Side-chain swaps in a nanobody modelled against a Flavobacteriales 3'-5' exonuclease

The target was a 3'-5' exonuclease from Flavobacteriales, possibly a single domain of it: MYDKNKIVILDLEATCWEQNSSYQRSLSEIIEIGVCVLDINTGGITQNEGILVKPFKSEVSAFCTELTTLTQEMLDTKGVTLSEACMILREEYKTETLVWASYGEYDKKMLENQCRKWSILYPMNDNHINVKYVFLCT

The starting binder was a nanobody (VHH) of 118 residues: QVQLVESGGGLVQAGGSLRLSCAASGSSLSDYSVGWYRQAPGKQRDFLAVISTRGRTNYADSVKGRFTISRDNAKNTAYLQMNSLKVEDTAVYYCAALYTKPDGTRYWGQGTQVTVSS

Co-folded model of the target and the binder:
Amino acid sequence: MYDKNKIVILDLEATCWEQNSSYQRSLSEIIEIGVCVLDINTGGITQNEGILVKPFKSEVSAFCTELTTLTQEMLDTKGVTLSEACMILREEYKTETLVWASYGEYDKKMLENQCRKWSILYPMNDNHINVKYVFLCT
Amino acid sequence: QVQLVESGGGLVQAGGSLRLSCAASGSSLSDYSVGWYRQAPGKQRDFLAVISTRGRTNYADSVKGRFTISRDNAKNTAYLQMNSLKVEDTAVYYCAALYTKPDGTRYWGQGTQVTVSS
């Protein structure tokens, strides 16, 4: 039974390049999972974390650092594997049961594709909300 | 598409301070890193500072300690506080909304002139 008063919010960062070929996009890997829990009754954020993820093959370019603030050294020293990050999501954020959200469908698809590519158990349930159509800061 | 408008530029004496604003419309800035850049005539556009969606910052060495980037997502605005300004800081200043998924797109503002006089 999931807690109807809480929503998990995801925001992903991935390796990226100024030249944006389809080949380069196929090489992109998740490097940070931003996750927090919104309490919809209070509007408050509980639990808030940026899980650093060490890419398997992709490298953090200077362009990627400029856009994300993430460096190869940060990921090498403090990053967990994507499998470990997914375990954190399941166990600490209850992502198999709580409704979850992202801005747009891109983050949902990226996490699905990366878990499939690396044979990792997908940590999110099917109860996803796309908040792209809500302009919360205006 | 996110649309950005810079403001707060102008003429200031060396040693002085300015605060630039980058107001967004059309989309929430909460989904974007925000960067500040500048371009003097005949020069490349230079990176100055970036603030990530989670508030982590990074600065070019030339401005570290003098400039501070911040964001206020409730106001859909980012800021660049510029202290201890020097004549070599004279440039057109641009903010950019930085979208990394998947393609690293930058959405630019129109720019605001900063002129530092001795």

The site centred on a helical stretch of the target around E66 and L67 and the following loop at T69. The binder met this stretch with framework residues and all three CDRs, while CDR2 also reached the target's strand at N48 to G50, and the binder's K101, in CDR3, paired with the target's D11 and D107. Residues are numbered sequentially along each chain, not by an antibody scheme. Every structure and binding outcome here was predicted by computation, and none was measured in an assay. Each mutant was built on, and compared with, the running best, initially the starting design.

The first mutant, P102E, replaced a CDR3 proline that rested against the target's Y106. Computed binding was essentially unchanged, and the swap was not kept. Glutamate lay against the same tyrosine, suggesting that this contact did not need the proline ring.

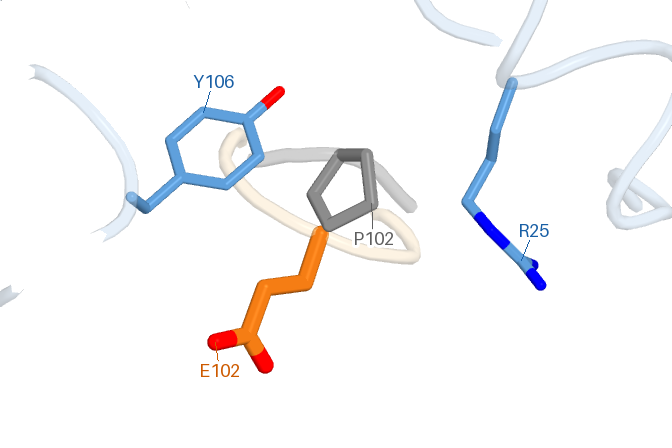
P102E near the target's R25 and Y106, with the old side chain in gray, the new one in orange and target residues in blue. Here and below, any dashes link polar atoms that lie close in one sampled model; the text goes by what most predictions agree on, which may be fewer bonds.

N58F/T100S/P102E combined that swap with two others. In CDR2, N58 had touched the target's T69, and in CDR3, T100 had hydrogen-bonded to the target's E13 and touched C16 and L67. Computed binding went up sharply, and this mutant became the running best. F58 spread across the target's T65, T69 and T71, S100 kept E13 and L67, and the backbone of E102 bonded to the target's N20. An aromatic ring covering threonine methyl groups was a plausible source of the gain, although the shares of the three swaps were not separated.

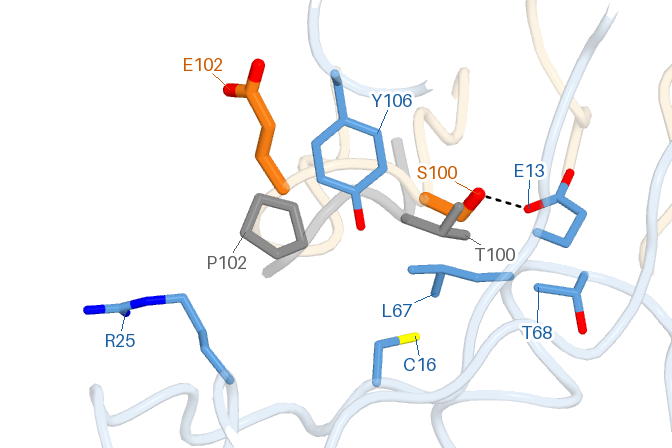
T100S and P102E, with the target's E13, C16, L67 and Y106.

S100Y enlarged the serine that bonded to the target's E13 and touched L67. The predicted effect was neutral, so serine stayed. Tyrosine gave up the hydrogen bond but leaned on C16 as well as L67, so the position appeared to tolerate either size.

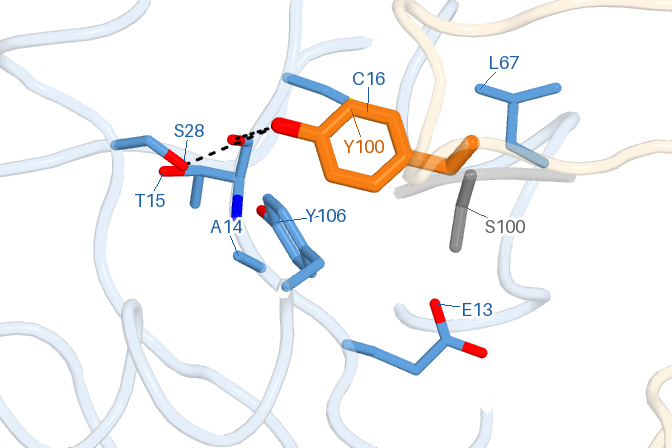
S100Y, with the target's E13, C16 and L67.

R56G removed a CDR2 side chain that formed a salt bridge with the target's E32, hydrogen-bonded to T69 and the T68 backbone, and lay along T69, L70 and M74. The swap was expected to hurt and was dropped. Glycine only grazed T69. Arginine probably suited this spot because it offered both a charged tip for the polar partners and a long stem for the nonpolar ones.

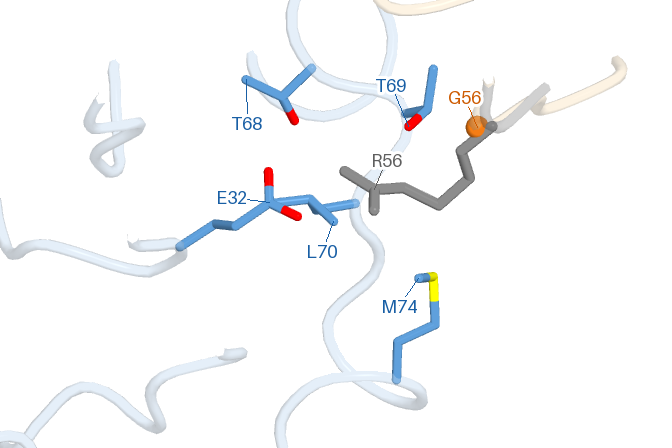
R56G, with the target's E32, T68, T69, L70 and M74.

S33T/F58L/L98K altered a residue in each CDR. S33 had bonded to the backbone of the target's L67, L98 had touched its side chain, and F58 had covered the threonine patch. Computed binding fell steeply, and the mutant was discarded. T33 and K98 both still met L67, but L58 merely brushed T65 and T69, and the binder's S100 lost its contacts. Poorer coverage of the threonines may have contributed, as may a charge placed beside leucine.

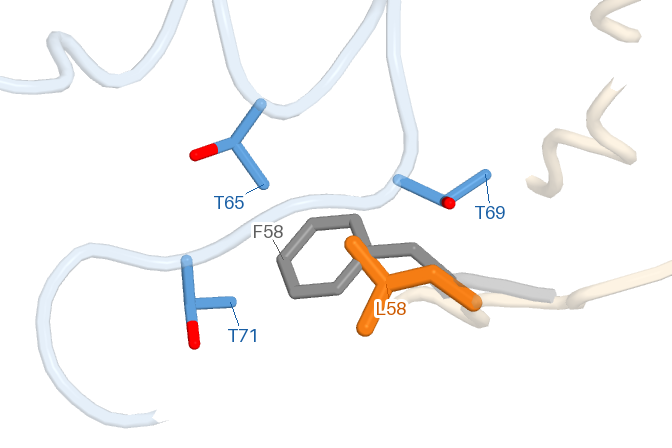
F58L, with the target's T65, T69 and T71.

E102W exchanged the glutamate that touched the target's Y106 and bonded to N20 through its backbone. The predicted effect was negative, and glutamate was retained. Tryptophan still met Y106, without the N20 bond. Proline and glutamate had earlier performed alike without that bond, so its loss was an incomplete explanation, and the ring's bulk may have mattered.

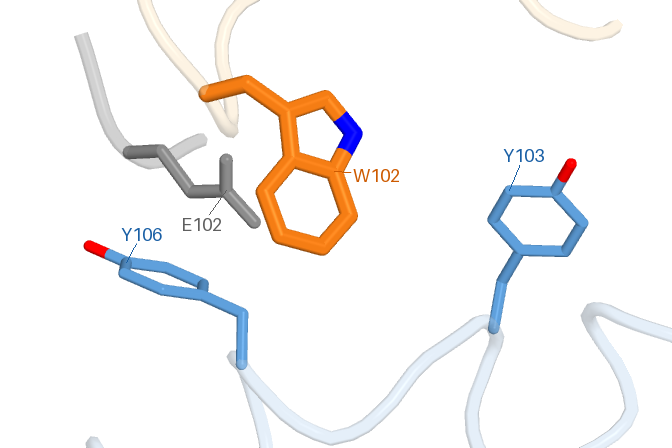
E102W, with the target's Y103 and Y106.

R54T/L98V/D103K changed the CDR2 arginine that bonded to the target's N48 and the E49 backbone and lay over E49 and G50. It also changed L98, beside the target's L67, and D103, which grazed N20. Computed binding went down, leaving the running best in place. T54 found no lasting partner, V98 kept L67, and K103 formed a salt bridge with the target's E13 as the binder's S100 let go of it. Threonine was probably too short to reach the strand, though the loss could not be assigned to that swap alone.

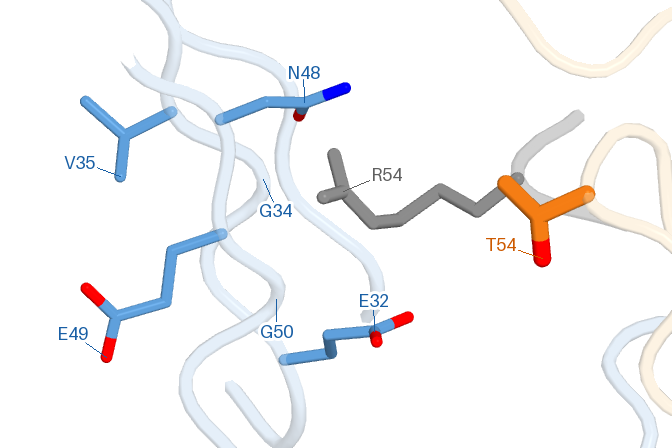
R54T, with the target's N48, E49 and G50.

F58T put a small polar residue in place of the ring over the target's T65, T69 and T71. It was expected to hurt badly and was rejected. The binder could no longer be placed on the target with confidence, so no new contacts could be read. As a lone swap, it indicated that the modelled interface leaned heavily on the binder's position 58.

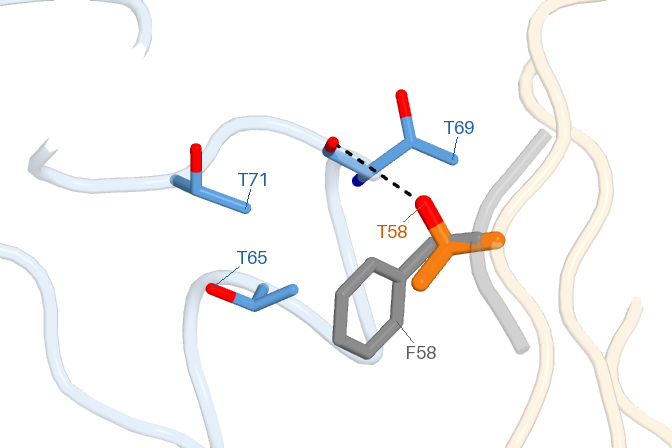
F58T, with the target's T65, T69 and T71.

I51L rearranged a CDR2 side chain that only skimmed the target's T69. Computed binding hardly moved, and isoleucine remained. Leucine skimmed T69 in the same way, as might be expected of a conservative swap at a marginal contact.

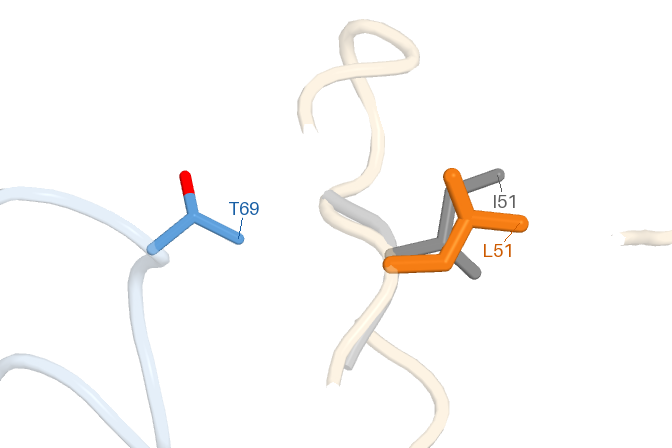
I51L, with the target's T69.

D31N/S52T/R54K made three conservative swaps. D31, in CDR1, had grazed the target's Y103, S52 had touched T69, and R54 had held the strand at N48 to G50. The predicted effect was strongly negative, and none was carried forward. No reliable binding arrangement emerged, so contacts could not explain the result. Lysine may have lacked the hydrogen-bonding reach of arginine, or threonine may have crowded T69.

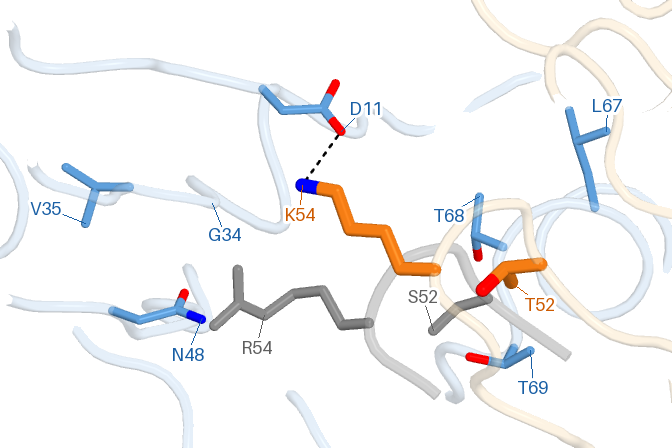
R54K and S52T, with the target's N48, T68 and T69.

L98G deleted the CDR3 side chain that lay against the target's L67. Computed binding went up, and this mutant took over as the running best. Glycine scarcely reached L67, but the neighbouring Y99 of the binder now settled against the target's C16 and F63 and bonded to the W17 backbone, while S100 lost E13 and L67. The extra room or backbone freedom of glycine may have let the loop seat itself differently.

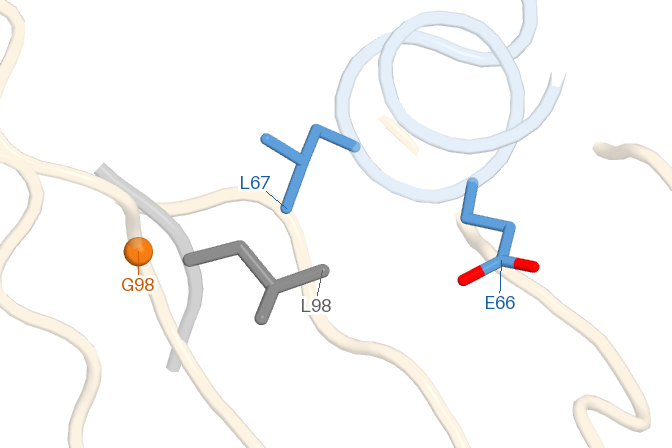
L98G, with the target's E66 and L67.

S28I replaced a CDR1 serine that had no persistent contact in the running best. The swap was expected neither to help nor to hurt, and was set aside. Isoleucine likewise found no partner, which probably left its added nonpolar surface unused.

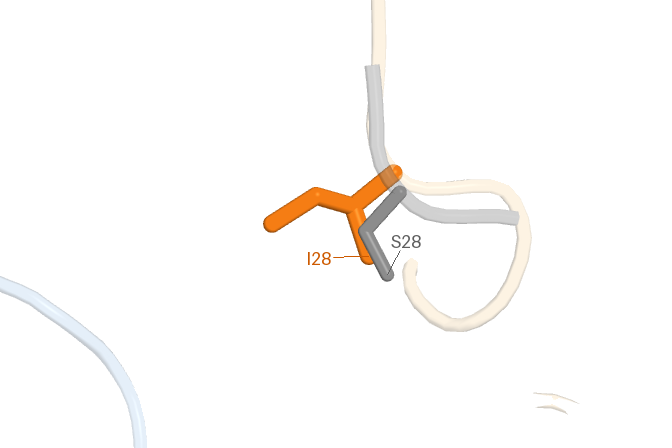
S28I, with no target residue near enough to be drawn.

F58Y added a hydroxyl to the ring covering the target's T65, T69 and T71. Computed binding held level, and phenylalanine was kept. Tyrosine covered the same threonines, supporting the inference that the aromatic ring was what counted. The binder's Y99 lost its contacts with C16, W17 and F63 while S100 regained E13, so CDR3 seemed to have more than one workable arrangement.

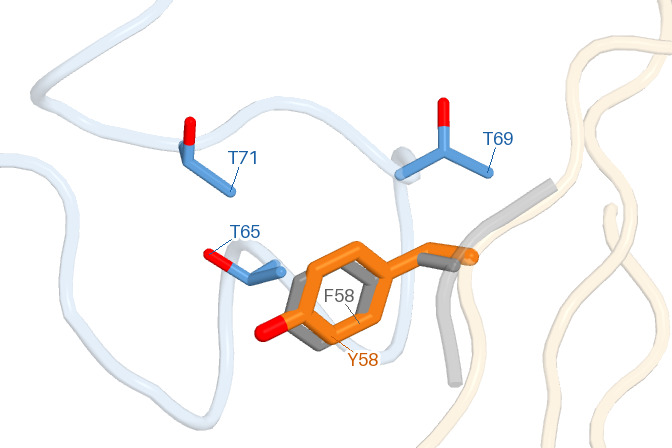
F58Y, with the target's T65, T69 and T71.

S28I/G104R/T105P changed residues with little direct role: G104, in CDR3, had brushed the target's N20, and the other two had no lasting contacts. Computed binding dropped a long way, and the mutant was abandoned. None of the new residues engaged the target, but the binder moved, and its Y37 lost the bond to the target's E66 while R56 and Y99 lost some contact. Since S28I alone had been neutral, the likelier cause was a CDR3 backbone reshaped by losing glycine, gaining proline or both.

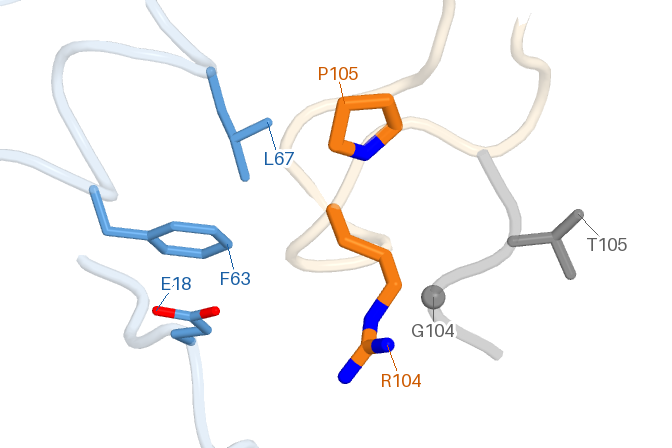
G104R and T105P, with the old binder laid onto the new pose and the target's E18, F63 and L67 drawn.

V50N/R56H/D103S replaced the CDR2 valine against the target's E66 and T69, the arginine engaging E32 and T68 to L70, and the aspartate near N20. The predicted effect was negative, so the running best stood. In a repositioned binder, N50 bonded to the E66 backbone and S103 to N20, but H56 made only glancing contact with T69. The new bonds apparently did not make up for the lost arginine contacts, in keeping with R56G, though the swaps were not separated.

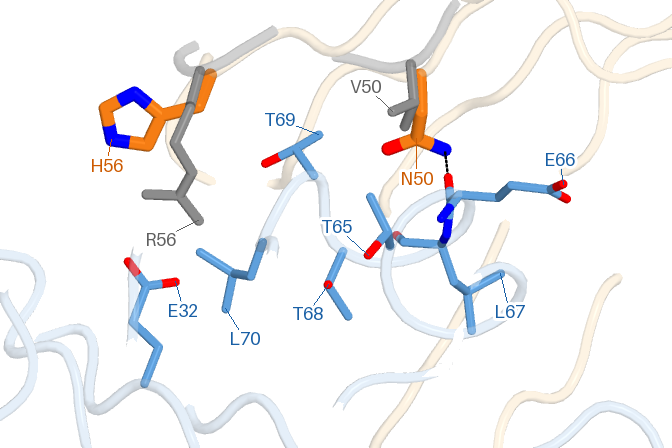
V50N and R56H, with the target's E32, E66, L67, T68, T69 and L70.

Y99W enlarged the CDR3 ring that touched the target's C16, F63 and L67 and bonded to the W17 backbone. Computed binding stayed much the same, and tyrosine was kept. Tryptophan retained F63 and L67 and traded C16 and W17 for N20, suggesting that either ring could serve this largely nonpolar patch.

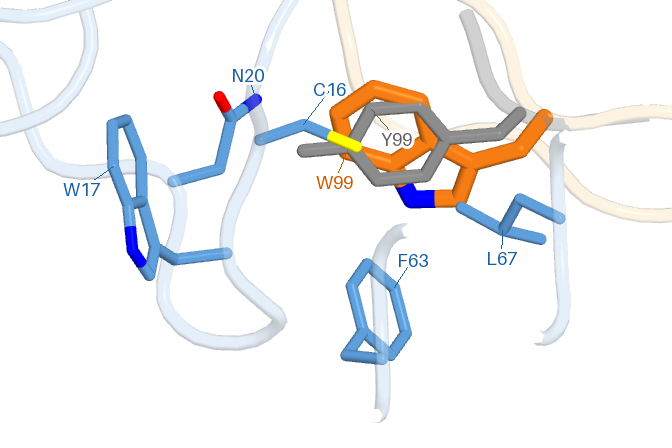
Y99W, with the target's C16, W17, N20, F63 and L67.

The best design overall was the starting nanobody with N58F/L98G/T100S/P102E. Its computed binding was far above that of the start, and its interface was predicted with confidence. Its sequence was: QVQLVESGGGLVQAGGSLRLSCAASGSSLSDYSVGWYRQAPGKQRDFLAVISTRGRTFYADSVKGRFTISRDNAKNTAYLQMNSLKVEDTAVYYCAAGYSKEDGTRYWGQGTQVTVSS

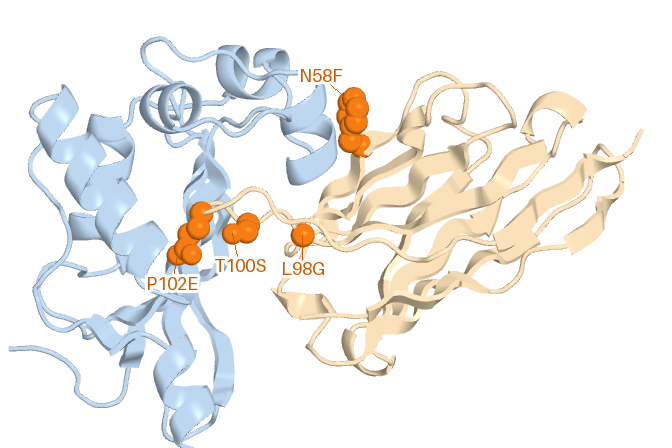
The final complex, with the target in pale blue, the binder in pale orange and side chains differing from the start as orange spheres.

The predictions favoured a binder with an aromatic ring, phenylalanine or tyrosine, at position 58 over the target's T65, T69 and T71, and arginine at 56 to reach E32 and the T68 to L70 turn. Arginine at 54, on the target's N48 to G50 strand, also appeared valuable, although it was only replaced alongside other swaps. In CDR3, glycine was preferred to leucine at 98, and either tyrosine or tryptophan at 99 suited the target's F63 and L67. The binder's K101 paired with the target's D11 and D107, and its Y37 and F47 met E66, but these residues were never varied. The predictions argued against shrinking 58 or 56, against tryptophan at 102, and, less certainly, against swaps at 104 and 105 that could reshape CDR3 even from outside the main contacts.